Mutating a minibinder against a Dokdonia lipocalin-like domain-containing protein

Target, a lipocalin-like domain-containing protein from Dokdonia: MKNKFLLLAFLMLAFAKMGNTQTSAFTTDDVSGVYSKGFETTSENAKFNTSTKFTRSLILSPNGRFEYHNFRQLKGQEEEHWWARGNWRLEGKVVFFTTTKDDINDQFTIDLNNTKARFFKKSPRSKSPKIQPTYIRFFESDYSLTKNLKLPKTDE

Starting minibinder: QSSRGRRVVLSVGGREQEFPGVLSDEILAKIQDRAKKLAKKQGADVAEEFLVFIANSQKDVPDDVDEEVRAVLNQQALKVINAVDEDIKALAKQ

The predicted pose of the binder on its target:
Amino acid sequence: MKNKFLLLAFLMLAFAKMGNTQTSAFTTDDVSGVYSKGFETTSENAKFNTSTKFTRSLILSPNGRFEYHNFRQLKGQEEEHWWARGNWRLEGKVVFFTTTKDDINDQFTIDLNNTKARFFKKSPRSKSPKIQPTYIRFFESDYSLTKNLKLPKTDE
Amino acid sequence: QSSRGRRVVLSVGGREQEFPGVLSDEILAKIQDRAKKLAKKQGADVAEEFLVFIANSQKDVPDDVDEEVRAVLNQQALKVINAVDEDIKALAKQ
Repeated sequence: MKNKFLLLAFLMLAFAKMGNTQTSAFTTDDVSGVYSKGFETTSENAKFNTSTKFTRSLILSPNGRFEYHNFRQLKGQEEEHWWARGNWRLEGKVVFFTTTKDDINDQFTIDLNNTKARFFKKSPRSKSPKIQPTYIRFFESDYSLTKNLKLPKTDE
Repeated sequence: QSSRGRRVVLSVGGREQEFPGVLSDEILAKIQDRAKKLAKKQGADVAEEFLVFIANSQKDVPDDVDEEVRAVLNQQALKVINAVDEDIKALAKQ
């Protein structure tokens, strides 16, 4: 009978499942989405006029790709944009970012390799009625502008 | 409503202004000093207008901004402070 190959195939599938059972507190569906933070302020009186706009955004796509966008505009200056892209993966609550040489070009100039963030989401078993936003917080990066950056999840 | 992080209140000429918080202690000290000089030279209303302008330029800034945002906002405040310094010097020359 074909039992020898079926048994081997079953063991390979069981071994693959055991290798994939590294504990994750969350699924990729929990973490996938859009994370952004920004503000715009203006101030004007008879003598002075200032305007400042900043946006930071991160897209974690379900296919394991990410895109990061840093936007700045100061009064009297052109819009300034910085972009990163690459791959993300989840282990437990930790999101690992990689940027490879093929991810970098004239538009995507930021390298987020060796960058890590932690995902936070209110437990479904929490008895608090308080709204606690879902967010991601960077805690390790060679790129200084992401260090300690906290981004709330802004999609549904 | 946990709130907007650290708040610093500056008081000049009986007027108070709260600053939501990305400005360094050095910049806040310069703001206080120039507001006092403005109040002496041009009155409390002018000093309050200066305080309100800078505070409004910081309005709605999130609590946990990155170092780039913090540096830019402090540099903008310093530019206003320096322009006020030039006005104060001009008044002193008659």

Every structure and binding outcome here is computed rather than measured.

1. After mutating valine 46 to alanine and aspartate 60 to glycine, the target is predicted to be bound better than by the starting design. Binder position 46 has no lasting target contact either way, and position 60 only grazes target Phe39 before and after. The contacts don't explain the gain, though glycine may give its loop useful freedom. Both mutations enter the baseline.

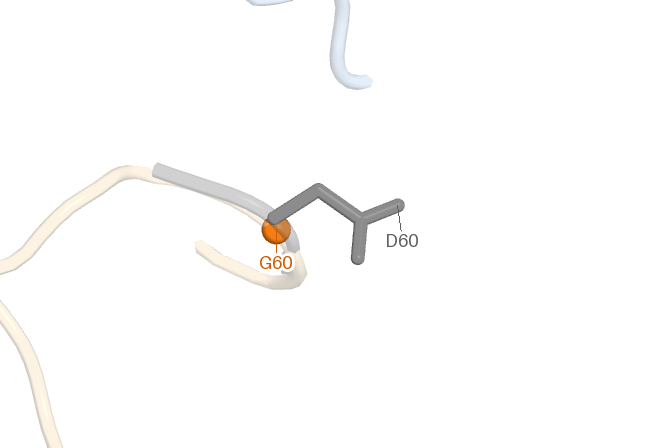
Aspartate 60 to glycine, with old side chains gray, new ones orange and target residues blue in the close-ups, though no target residue is near enough to draw here. These views use one predicted model apiece and draw its polar contacts as dashes; the text counts only contacts that most of the models share.

2. The computed outcome of phenylalanine 53 to leucine plus valine 80 to isoleucine is a loss of engagement. Binder Phe53 lies against target Ser43, Glu44, Asn45, Phe48, Asn49 and Thr50. Leucine keeps the backbone hydrogen bond to Ser43 but packs only against Glu44 and Asn45. Ile80 still meets target Phe48, while binder Glu49 and Val84 lose their packing. Losing the broad ring is the likelier cause, and the baseline stays.

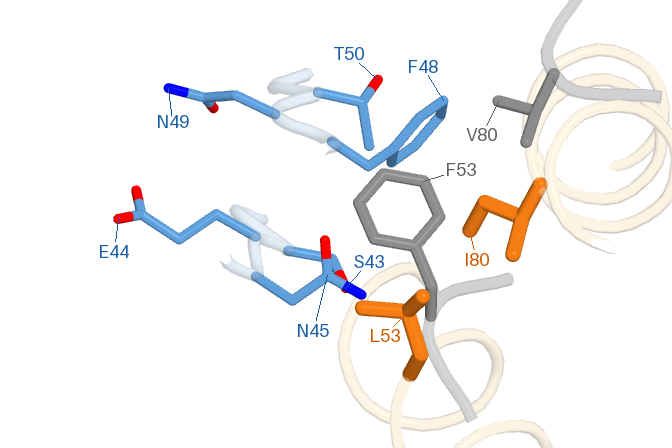
Phenylalanine 53 to leucine and valine 80 to isoleucine, with target Ser43, Glu44, Asn45, Phe48, Asn49 and Thr50.

3. Checked in silico, aspartate 66 to glutamine with aspartate 87 to tyrosine looks like a major downgrade. In the baseline, binder Asp66 in the loop pairs with target Arg56, and Asp87 in helix 3 with target Lys47. Neither neutral replacement can form a salt bridge, which may be why no reliable pose emerges.

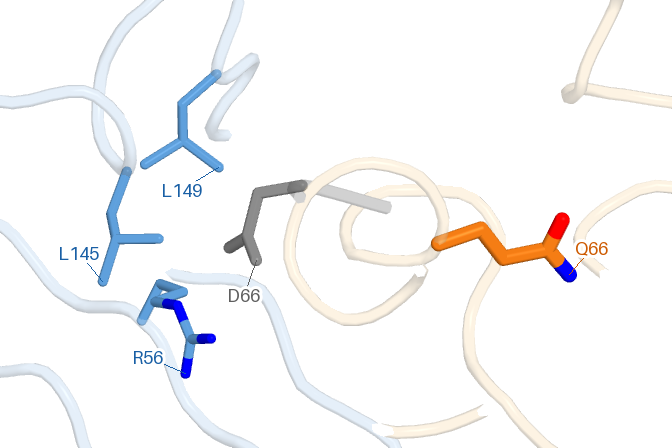
Aspartate 66 to glutamine, laid onto the baseline pose, with target Arg56, Leu145 and Leu149.

4. The form with aspartate 66 to serine and valine 69 to isoleucine is predicted to grip the target far less tightly. The model cannot place it with confidence. Serine gives up the charge facing target Arg56, and isoleucine adds bulk where binder Val69 sits against target Phe39 and Phe54. Either could be responsible, though both variants that neutralize position 66 fare badly.

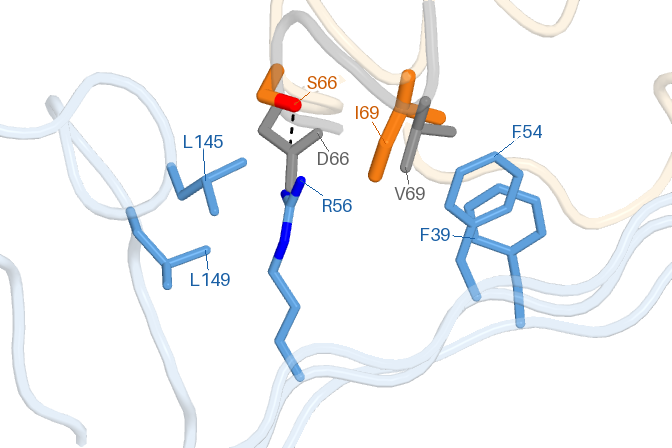
Valine 69 to isoleucine and aspartate 66 to serine, with target Phe39, Phe54, Arg56, Leu145 and Leu149.

5. With serine 57 to alanine and lysine 59 to alanine, predicted affinity is roughly maintained. Both binder positions make backbone hydrogen bonds to target Thr41, and these survive with alanine. The original side chains seem to add little, and the baseline is unchanged.

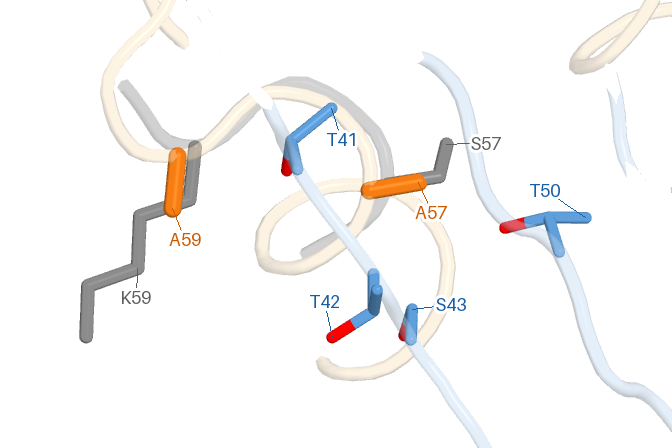
Serine 57 to alanine and lysine 59 to alanine, with target Thr41, Thr42, Ser43 and Thr50.

6. Think of asparagine 56 to lysine plus aspartate 66 to glutamate as a predicted downgrade to binding. Binder position 56, in helix 2, trades a backbone hydrogen bond with target Thr41 for packing against Ser43. Glu66 still pairs with target Arg56, but binder Asp64 loses its backbone hydrogen bond to target Lys37. The longer acid may shift the loop, although Lys56 could also account for the drop.

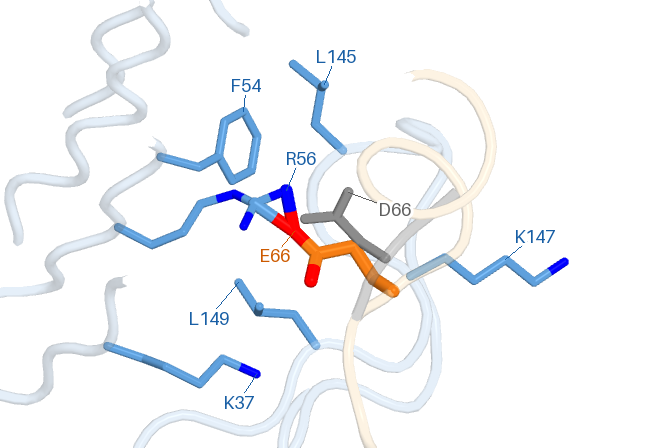
Aspartate 66 to glutamate, with target Lys37, Phe54, Arg56, Leu145, Lys147 and Leu149.

7. Following serine 57 to aspartate and aspartate 64 to asparagine, the target is expected to be bound far worse than by the baseline. There is no dependable pose to inspect. Asn64 lacks the charge that paired with target Lys37, while Asp57 brings a charge next to the uncharged target Thr41. Either could plausibly hurt.

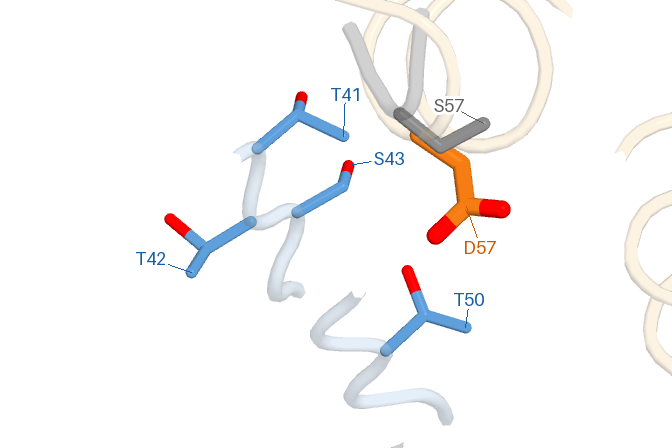
Serine 57 to aspartate, laid onto the baseline pose, with target Thr41, Thr42, Ser43 and Thr50.

8. The modelled result of glutamate 49 to asparagine with aspartate 64 to tryptophan is a large loss of engagement. Binder Asn49 only brushes target Asn45, where glutamate packed against it. Trp64 lies along target Lys37, Gly38 and Phe39, but the salt bridge and backbone hydrogen bond to Lys37 are gone. The added packing, including binder Val72 against target Arg72, apparently cannot make up for these losses.

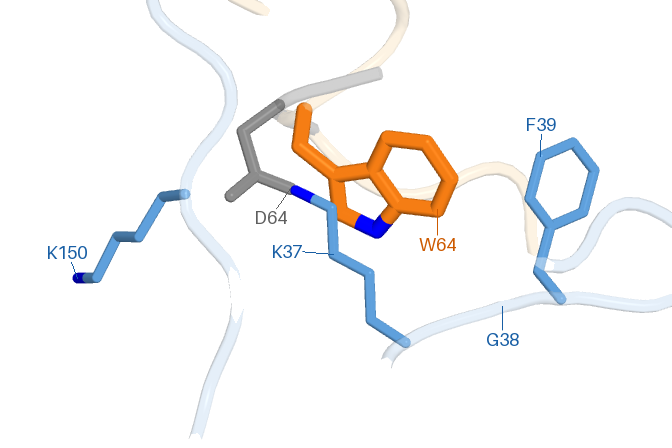
Aspartate 64 to tryptophan, with target Lys37, Gly38, Phe39 and Lys150.

9. In silico, aspartate 66 to glutamate with valine 72 to tryptophan looks like a downgrade. Binder Val72 rests on target Phe54 and Leu74, whereas tryptophan meets target Thr52, Arg72 and Gln73 instead. Glu66 keeps its bridge to target Arg56 and adds Leu149, and other packing appears. However, binder Glu68 loses its bridges to target Arg56 and Arg72, perhaps displaced by the bulky ring. Binder Asp64's backbone hydrogen bond also disappears, as in the earlier Glu66 variant.

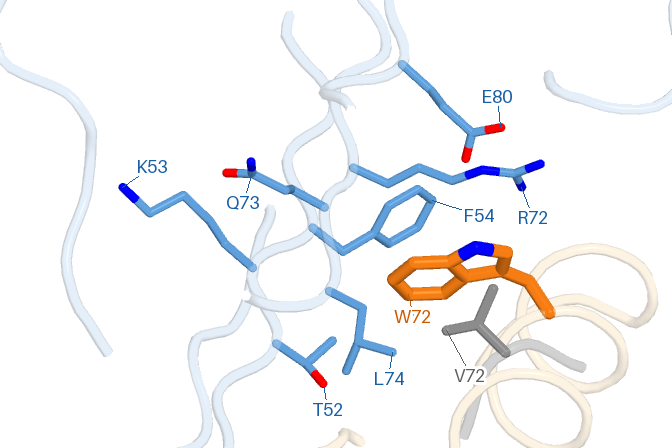
Valine 72 to tryptophan, with target Thr52, Phe54, Arg72, Gln73 and Leu74 among the residues drawn.

10. The binder carrying valine 61 to phenylalanine and valine 84 to aspartate has a far weaker predicted grip. No convincing complex forms in the model. Binder Val61 normally rests on target Phe39, and Val84 on target Phe48. A large ring may crowd the first site, and a charge is a poor match for the hydrophobic second one.

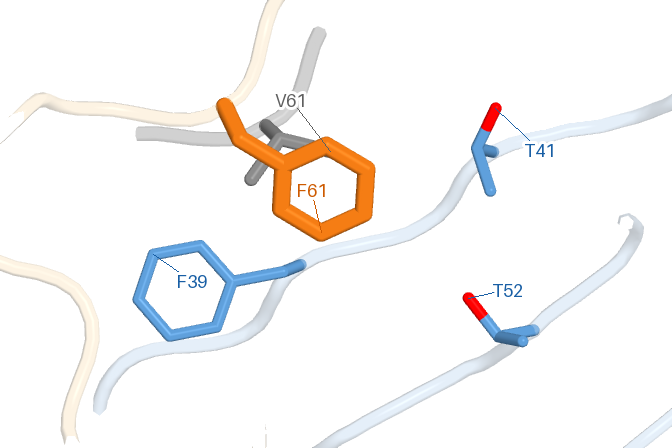
Valine 61 to phenylalanine, with target Phe39, Thr41 and Thr52.

11. With valine 61 to glutamine alone, predicted affinity decreases sharply. The pose is again uncertain, and this time a single mutation is responsible. Together with the phenylalanine variant, this suggests that the binder's loop needs a compact hydrophobic side chain against target Phe39.

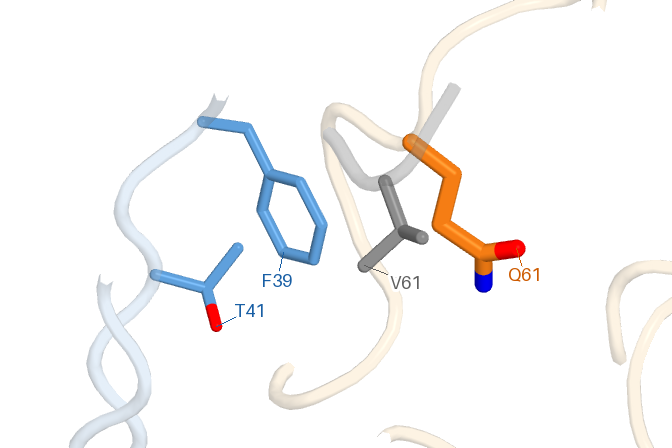
Valine 61 to glutamine, with target Phe39 and Thr41.

12. Think of glutamate 67 to tryptophan as a predicted upgrade to binding. Binder Glu67, early in helix 3, hardly reaches target Ser144. Tryptophan hydrogen-bonds to that serine and packs against target Leu145. An indole offers both a hydrogen-bond donor and a broad nonpolar face, which probably suits this pair. Trp67 joins the baseline.

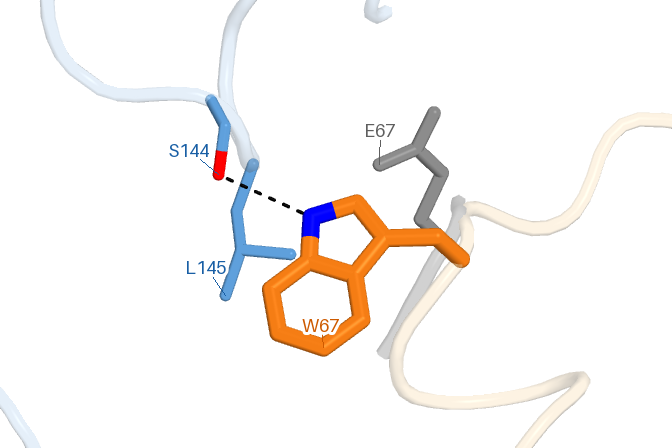
Glutamate 67 to tryptophan, with target Ser144 and Leu145.

13. Following isoleucine 88 to leucine, the target is expected to be bound about as well as by the baseline. Neither side chain at this helix 3 position makes a persistent target contact, so little change is unsurprising. The baseline keeps Ile88.

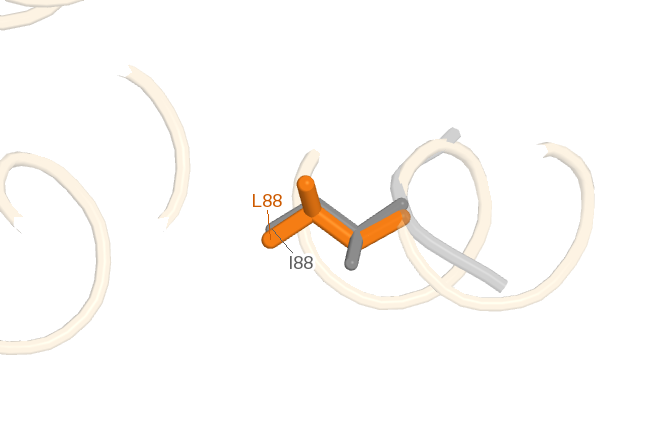
Isoleucine 88 to leucine, with no target residue near enough to draw.

14. The computed outcome of proline 62 to alanine plus valine 72 to isoleucine is a loss of engagement. Alanine gives up binder Pro62's packing against target Phe39. Ile72 keeps target Phe54 and Leu74 and adds Arg72. Binder Leu73 gains Phe39 as Val69 loses it, and the backbone hydrogen bonds from binder Ser57 and Lys59 to target Thr41 disappear. Removing the rigid proline may rearrange the loop, but the isoleucine could contribute too.

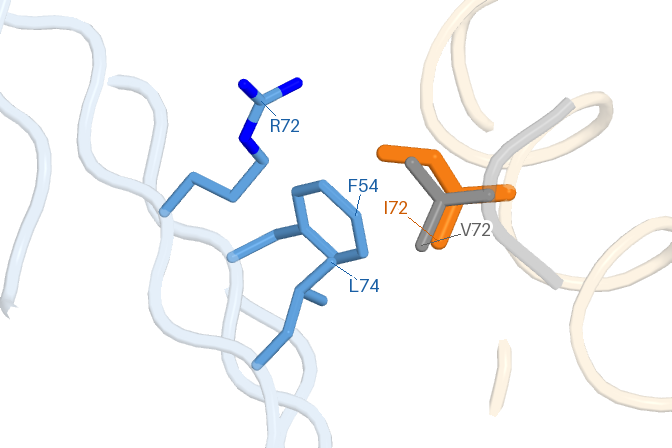
Valine 72 to isoleucine, with target Phe54, Arg72 and Leu74.

15. Checked computationally, aspartate 64 to glutamate with valine 65 to alanine looks like an upgrade. In this baseline, binder Asp64 forms a salt bridge with target Lys37. The longer Glu64 bridges to target Arg137 and Lys150 instead, and makes a backbone hydrogen bond to Lys37. Ala65 drops valine's faint contact with target Phe39. Binder Ser57 and Lys59 lose their bonds to target Thr41, and Glu68 its packing against target Leu145. The new charge pairs plausibly outweigh this, though neither mutation is tested alone. Both enter the baseline.

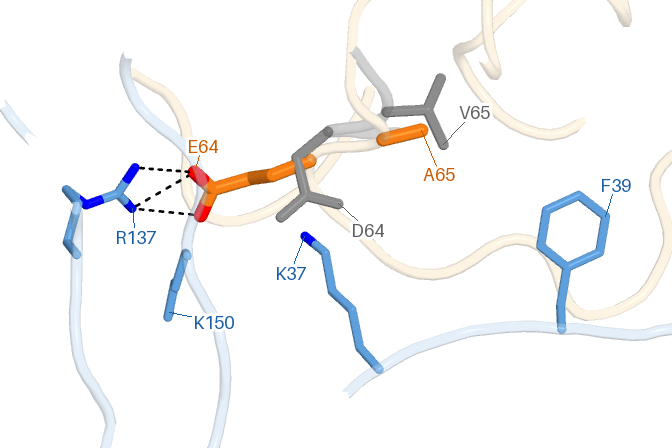
Aspartate 64 to glutamate and valine 65 to alanine, with target Lys37, Phe39, Arg137 and Lys150.

16. The serine 57 to asparagine form is predicted to grip the target less tightly. By now binder Ser57 only skims target Thr41, Ser43 and Thr50, and asparagine adds a hydrogen bond to Thr50. That contact doesn't explain the loss, but the position may simply prefer small residues, given that alanine is tolerated and the aspartate variant is not. Serine stays.

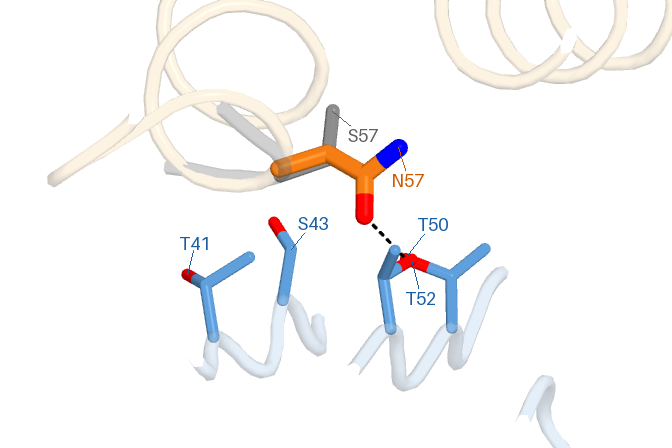
Serine 57 to asparagine, with target Thr41, Ser43, Thr50 and Thr52.

The best design overall is variant 15, which carries Ala46, Gly60, Glu64, Ala65 and Trp67. It has a confidently modelled interface and is predicted to bind far better than the start.

Final sequence: QSSRGRRVVLSVGGREQEFPGVLSDEILAKIQDRAKKLAKKQGADAAEEFLVFIANSQKGVPDEADWEVRAVLNQQALKVINAVDEDIKALAKQ

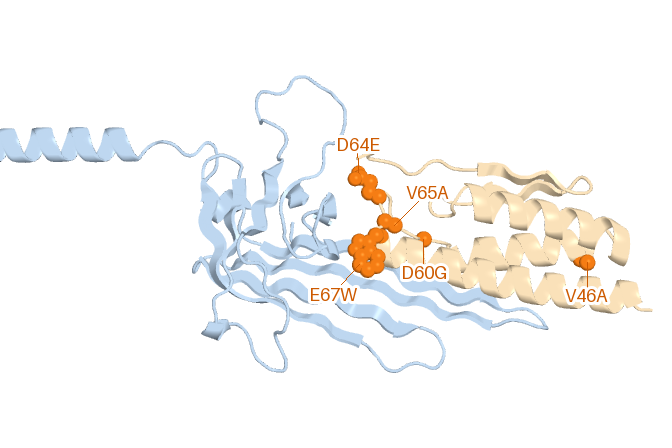
The whole final complex, with the target pale blue, the binder pale orange and side chains that differ from the start as orange spheres.

For this target, the predictions favor acidic binder residues facing its basic ones: Glu64 toward Arg137 and Lys150, Asp66 toward Arg56, Glu68 toward Arg56 and Arg72, and Asp87 toward Lys47. They also favor compact hydrophobic side chains against its aromatic rings, with binder Val61, Pro62 and Val69 on target Phe39, Val69 and Val72 on Phe54, and Val80, Ala83 and Val84 on Phe48. Large aromatics suit binder position 53, where phenylalanine covers the target loop around Asn45 and Phe48, and position 67, where tryptophan meets target Ser144 and Leu145.

The predictions argue most directly against glutamine at binder position 61 and asparagine at 57. With less certainty, because the evidence comes from paired mutations, they also disfavor removing the charge at 64 or 66, lengthening Asp66, replacing Pro62, shrinking Phe53 and enlarging the interface valines.